# Side chains at the interface of a nanobody and a HigA antidote protein

The surface we are looking at is a patch of phenylalanines and a methionine, carried on helices and bordered by arginines, acidic side chains and loops. It belongs to our target, a HigA family addiction module antidote protein from Pseudomonadota, and the binder covering it is a nanobody.

Here is the target: MSQELRANAGKSPRFFWVAPRAPLHPGQFLDTRFLQPGRISQEALAAALGISRRRINELVCGKRAVTPDTAVRLALHFGTDVAFWLEMQFAWDLHQAQQLYYRKVKIQV

And here is the starting binder: QLQLVESGGGLVQAGGSMRLSCAASRNIKNLEMGWHRQAPGKQRELVAKIFYGQINYADSVKGRFTISRDNTKNTVYLQMNSLKVEDTAVYYCAAEDYVSGKEYWGQGTQVTVSS

This is the structural model for those sequences.
Amino acid sequence: MSQELRANAGKSPRFFWVAPRAPLHPGQFLDTRFLQPGRISQEALAAALGISRRRINELVCGKRAVTPDTAVRLALHFGTDVAFWLEMQFAWDLHQAQQLYYRKVKIQV
Amino acid sequence: QLQLVESGGGLVQAGGSMRLSCAASRNIKNLEMGWHRQAPGKQRELVAKIFYGQINYADSVKGRFTISRDNTKNTVYLQMNSLKVEDTAVYYCAAEDYVSGKEYWGQGTQVTVSS
């Protein structure tokens, strides 16, 4: 890794590297902010959204991304903006990529 | 880049009521808004929070306090009824932006409940 890449990594944009907290996976957010407080089982949500219980479990466990189709279903059911779910997924994906980039630069020092 | 300003605090007799307001400097629709309080010598504790149709209260205030929001005015409220001396604290408005991972806090408003 070139010296310029290490210097630039050390001067990365502040809000990408020093955010107050890491974003949550949108499925974890769904579980902790909607399902658990609302006492909604994964089975009940799957039935309400018209998708399999397995897909809900994978979302909640962080093993499946929120797709645009799932974002629409969640927004209609919970009364949120559709974009909210997509922006959470985007923030999660960006964070994961930044962490990989940071480790890659740090390891090659 | 979100500013939160609390108002409505002050002195109230036990058994009385008080409404706190929190004015936000921009749209709060997609933020989890909440009220926290800190009594002297104690850790700050959650009082109430609201995100769309999901509302949560601390057990100590259930049935007495009501959180609400008016997204058109970018304002969150805490209606406090049947106040007790134990409710005396500095009350803070808070916002959590789950997309950015950022938290925002107001400077607090003192609520004092006298017997």

Numbering is sequential along each chain, with no antibody scheme. Every structure and outcome here is computed, and none comes from the bench. Each mutant is made from, and compared with, the best design so far, which we call the working design.

Mutant 1. We begin with Asn30→Asp in CDR1, where the asparagine hydrogen-bonds to the target's Asp81 and rests on its Phe84. With this edit in place, predicted binding is weaker than for the working design. No reliable pose emerges, but a negative charge beside Asp81 would plausibly repel it.

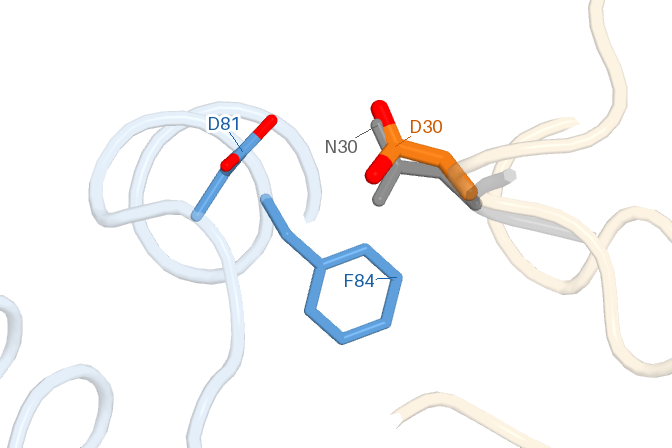
Asn30→Asp near target Asp81 and Phe84, with the old side chain in gray, the new one in orange and target residues in blue. In every panel, a dashed line is a polar contact in that particular model; the text follows the consensus of the predictions, so the two can differ.

Mutant 2. Next comes Phe51→Trp/Tyr98→Trp/Val99→Met. Phe51, in CDR2, sits against the target's Phe29, Phe34 and Phe84. In CDR3, Tyr98 meets target Phe29, Arg33 and Met88, while Val99 meets target Phe84, Glu87 and Met88. If these edits are built in, the target is expected to find the binder a looser partner. The new contacts are uncertain. All the side chains grow, so crowding is possible, though we cannot single one out.

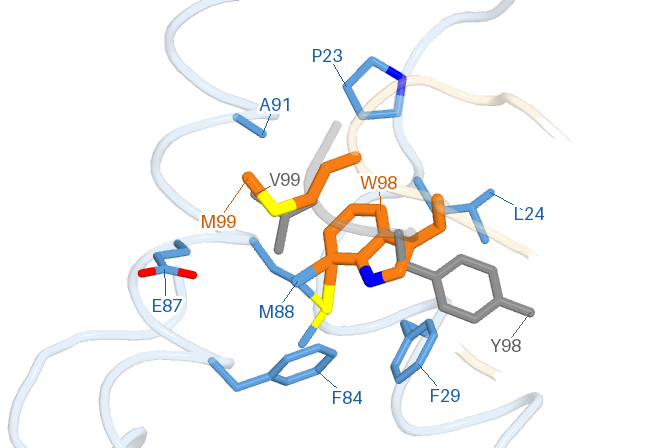
Tyr98→Trp/Val99→Met with target Phe29, Phe84, Glu87 and Met88.

Mutant 3. Now take Tyr52→Pro/Gln54→Asp/Gly101→Leu. Tyr52 lies on target Gly79 and Thr80, Gln54 leans on target Phe34, and Gly101 grazes target Pro20 and Arg21. This set is predicted to be detrimental to binding. Its geometry is unresolved, but proline removes an aromatic ring, and both it and the loss of glycine could restrict the loops.

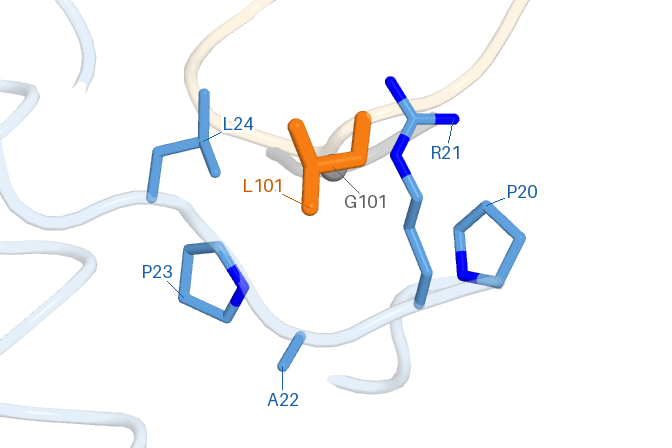
Gly101→Leu beside the target stretch from Pro20 to Leu24.

Mutant 4. Tyr98→Leu/Val99→Glu/Lys102→Leu changes the binder residues around target Met88, along with a lysine resting on target Pro20. With these edits in place, modelled binding is weaker. The binder cannot be placed with confidence. One suspect is the glutamate, which would bring charge to a greasy spot beside the target's Glu87.

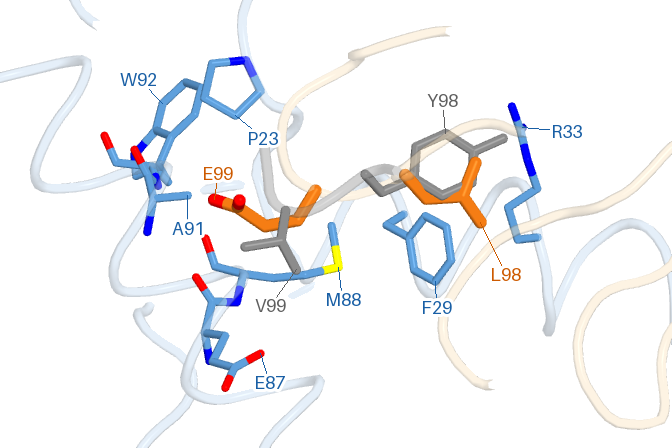
Tyr98→Leu/Val99→Glu laid onto the working design's pose, with target Phe29, Arg33, Glu87 and Met88.

Mutant 5. Lys102→Val alters only the side chain on target Pro20. The target is predicted to find this an essentially unchanged partner, so we keep the lysine. Valine rests on the same proline, which suggests that the contact needs no charge.

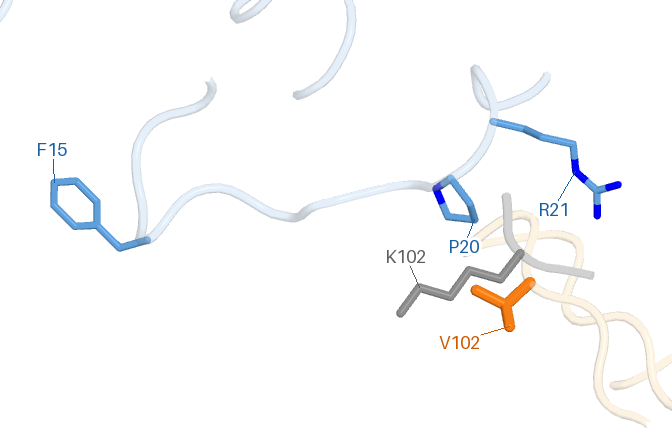
Lys102→Val with target Phe15, Pro20 and Arg21.

Mutant 6. Consider Glu32→Gln/Tyr52→His/Tyr98→Val. The binder's Glu32 forms a salt bridge with target Arg33, Tyr98 hydrogen-bonds to that same arginine, and Tyr52 lies along the target's Gly79 loop. Together the edits are predicted to harm binding. We have no dependable structure, but giving up both a charge pair and aromatic surface is a reasonable explanation.

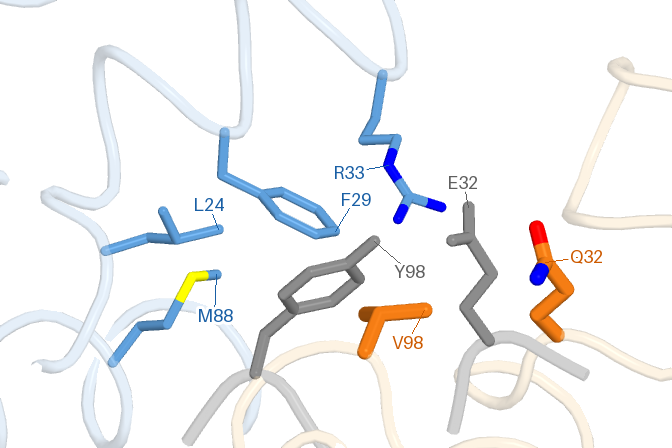
Glu32→Gln/Tyr98→Val with target Leu24, Phe29, Arg33 and Met88.

Mutant 7. Lys29→Asn/Phe51→Ile/Tyr52→Leu replaces a lysine paired with target Asp81, the ring on the target's phenylalanines, and the ring on its Gly79 loop. With these in place, computed binding is weaker than for the working design. The pose is uncertain. Asparagine cannot keep the salt bridge, and the aliphatic side chains may cover less than the rings do.

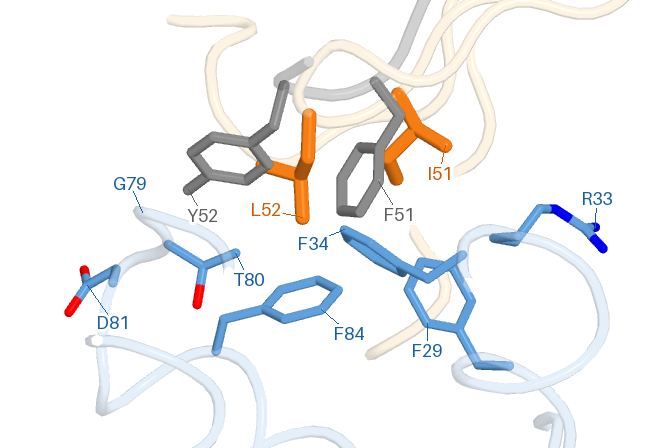
Phe51→Ile/Tyr52→Leu with target Phe29, Phe34, Gly79, Thr80 and Phe84.

Mutant 8. Phe51→Ala changes just the residue that meets target Phe29, Phe34 and Phe84. If this edit is made, the target is expected to find a far looser partner. No trustworthy pose remains. A methyl group presumably cannot fill the ring's place in that aromatic cluster, and here no other edit shares the blame.

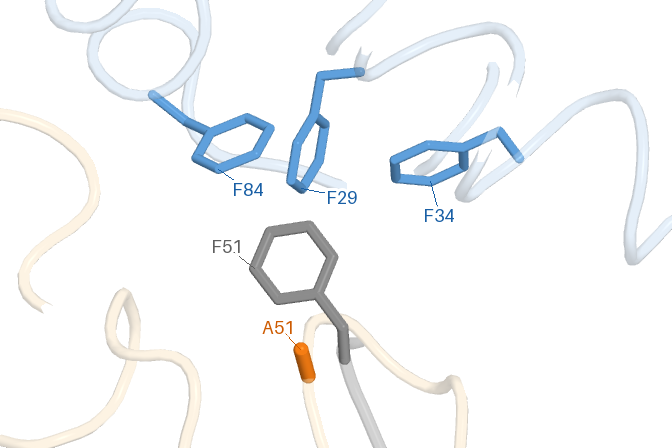
Phe51→Ala among target Phe29, Phe34 and Phe84.

Mutant 9. Lys102→Gln returns us to the contact with target Pro20. Applied to this binder, the edit is predicted to be neutral, and we leave it behind. Glutamine keeps that contact, although the binder's Tyr98 stops leaning on target Arg33. Position 102 again looks tolerant.

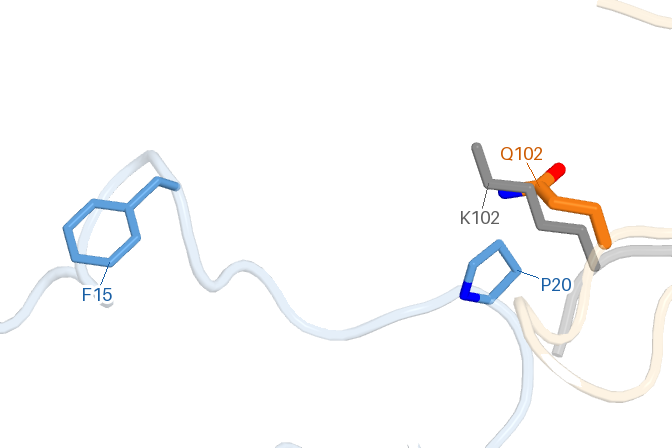
Lys102→Gln with target Phe15 and Pro20.

Mutant 10. Tyr98→Phe takes the hydroxyl off a residue that hydrogen-bonds to target Arg33. With it in place, predicted binding is about the same, so tyrosine stays. The ring still meets target Phe29, Arg33 and Met88, and the binder's Glu96 gains a salt bridge to that arginine. The hydrogen bond seems either dispensable or compensated.

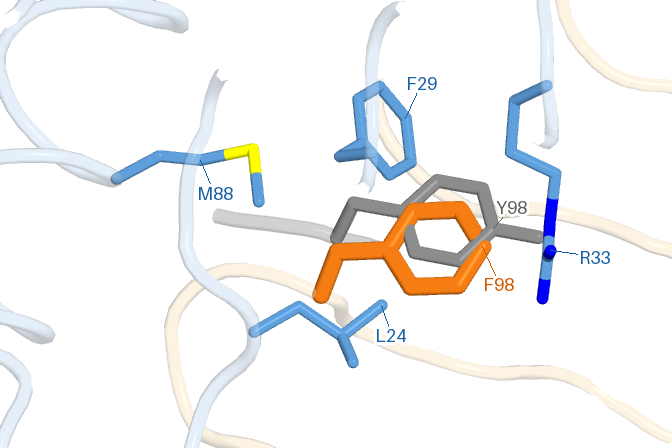
Tyr98→Phe with target Leu24, Phe29, Arg33 and Met88.

Mutant 11. Gln54→Asp, by itself, replaces the glutamine against target Phe34. The target is predicted to find this a tighter partner, and it becomes the working design. Asp54 forms a salt bridge with target Arg33 and touches target Pro37. The binder's Phe51 now reaches that arginine too, and its Tyr52 reaches target Phe34, while its Lys49 no longer sits close to the arginine's like charge. Better charge matching is the likely reason. Notice that mutant 3 carries this same edit, so its loss probably comes from the accompanying changes.

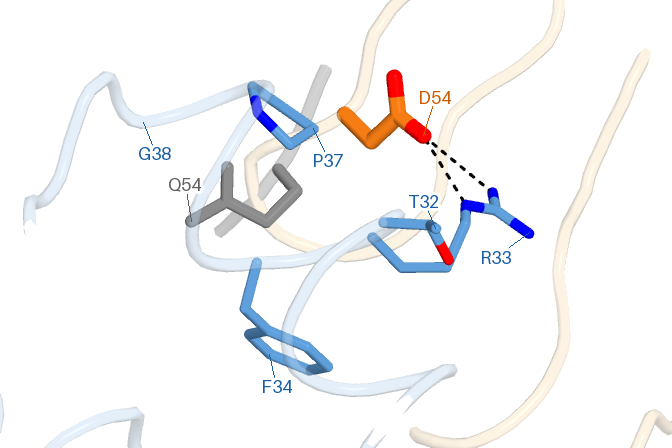
Gln54→Asp with target Arg33, Phe34 and Pro37.

Mutant 12. Ser100→Leu changes a residue that only brushes target Ala19 and Pro20. The edit is predicted to be neutral for binding, and serine stays. Leucine merely skims Ala19, so its extra hydrophobic surface apparently finds little to cover.

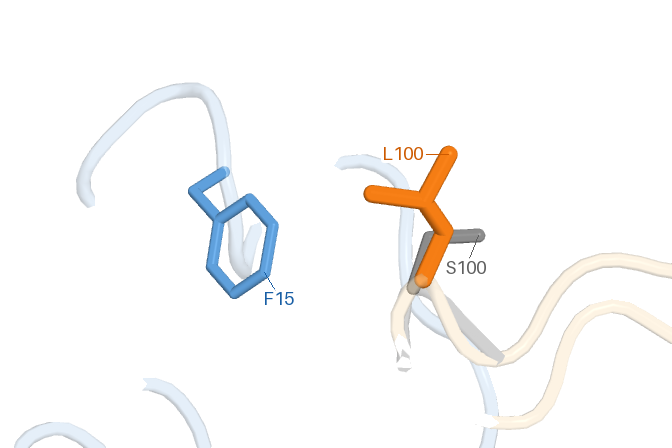
Ser100→Leu with target Phe15.

Mutant 13. Now we have Asn30→Phe/Asp54→Trp/Tyr98→Ile. Asn30 hydrogen-bonds to target Asp81, Asp54 pairs with target Arg33, and Tyr98 lies against target Phe29 and Arg33. With these edits in place, modelled binding is far weaker. The new contacts cannot be read reliably, but none of the replacements can reproduce the old polar interactions, and the large rings may not fit.

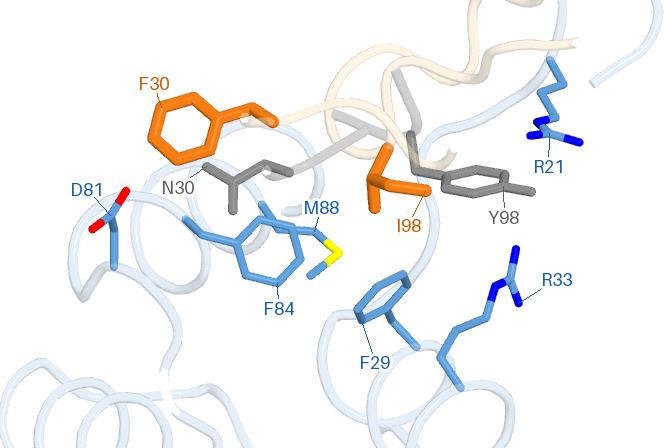
Asn30→Phe/Tyr98→Ile with target Phe29, Arg33, Asp81 and Phe84.

Mutant 14. Tyr52→Arg swaps the ring that now touches target Phe34 and Thr80. Applied to the working design, it is predicted to be highly detrimental to binding, and no clear pose results. The site probably prefers a broad, uncharged ring. That fits the losses with proline, histidine and leucine here, although those come with other edits.

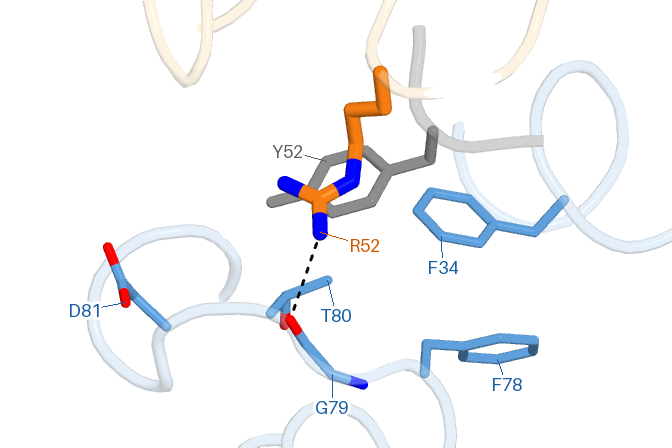
Tyr52→Arg with target Phe34 and the stretch from Phe78 to Asp81.

Mutant 15. Take Lys29→Arg/Gly53→Lys/Ser100→Leu. Lys29 pairs with the target's Asp81, touches its Thr80 and hydrogen-bonds to its Gly79 backbone. Gly53 grazes target Pro37, and Ser100 grazes target Ala19 and Pro20. If these edits are built in, the target is expected to find a far tighter partner, so we carry them all forward. The pose shifts: Arg29 keeps the salt bridge, Lys53 lies on target Gly79, and Leu100 just reaches target Arg21. The binder's Tyr52 leaves target Phe34 to rest on and hydrogen-bond with target Asp81. There are costs, as Asn30 leaves target Phe84, Asp54 leaves target Pro37, and Lys49 is again near target Arg33. A better fit to the target's Asp81 loop may explain the gain. Ser100→Leu alone is neutral, which points toward the other edits, but neither is isolated.

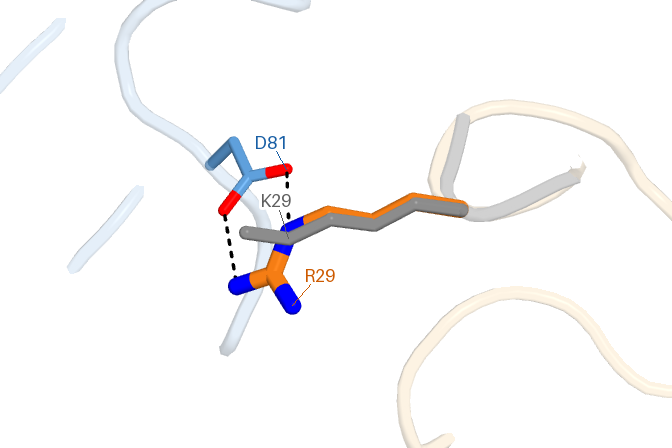
Lys29→Arg beside target Asp81, with the old binder laid onto the new pose.

Mutant 16. Tyr98→Phe/Gly101→Leu/Lys102→Leu changes a ring now on target Phe29 and Phe84, plus residues that skim target Arg21. This combination is predicted to be very damaging to binding, and we set it aside. The pose moves again, with Phe98 on target Phe29 and Arg33, Leu101 along target Pro20 to Pro23, and Leu102 on target Pro20. The binder's Asn30 regains target Asp81 and Phe84, while its Tyr52 loses hold of that aspartate. That loss may matter, but the contacts do not readily explain so large a drop.

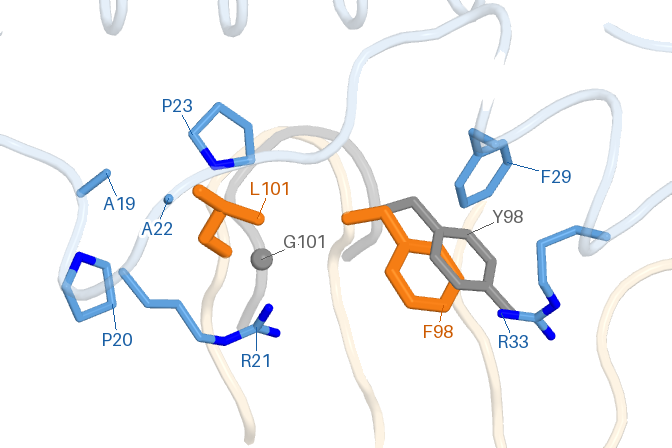
Tyr98→Phe/Gly101→Leu with target Ala19 to Pro23, Phe29 and Arg33.

The best design of the series is therefore mutant 15, which carries Lys29→Arg/Gly53→Lys/Gln54→Asp/Ser100→Leu relative to the start. Its predicted binding is far stronger than the start's, and its interface is modelled with moderate confidence.

Here is its sequence: QLQLVESGGGLVQAGGSMRLSCAASRNIRNLEMGWHRQAPGKQRELVAKIFYKDINYADSVKGRFTISRDNTKNTVYLQMNSLKVEDTAVYYCAAEDYVLGKEYWGQGTQVTVSS

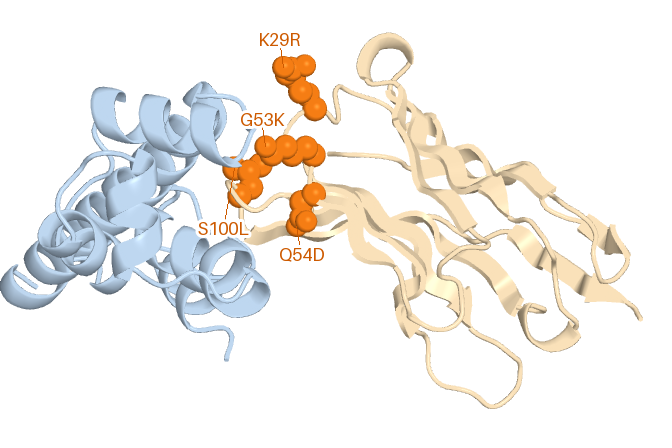
The whole final complex, with the target in pale blue, the binder in pale orange and the side chains that differ from the start as orange spheres.

So what does this target want? The predictions favor an aromatic center, with binder Phe51 on the target's Phe29, Phe34 and Phe84, and binder Tyr52 against its Thr80 and Asp81. The best design also keeps a ring at 98, where phenylalanine alone does about as well as tyrosine, and a small hydrophobic valine at 99, although the evidence there comes only from combined edits.

Around that center, the predictions favor complementary charge. The clearest case is Asp54, which joins the binder's Glu32 at target Arg33, while its Glu96 pairs with target Arg21. Near target Asp81, they favor a neutral, polar Asn30 and, as a set, the basic Arg29 and Lys53. Binder positions 100 and 102 seem to matter little when edited singly.

The predictions argue against an acid at 30, a tiny side chain at 51, arginine at 52, and enlarging several central residues at once. Leucine at 101 also deserves caution: it can add contacts, yet it appears only in mutants predicted to bind more weakly.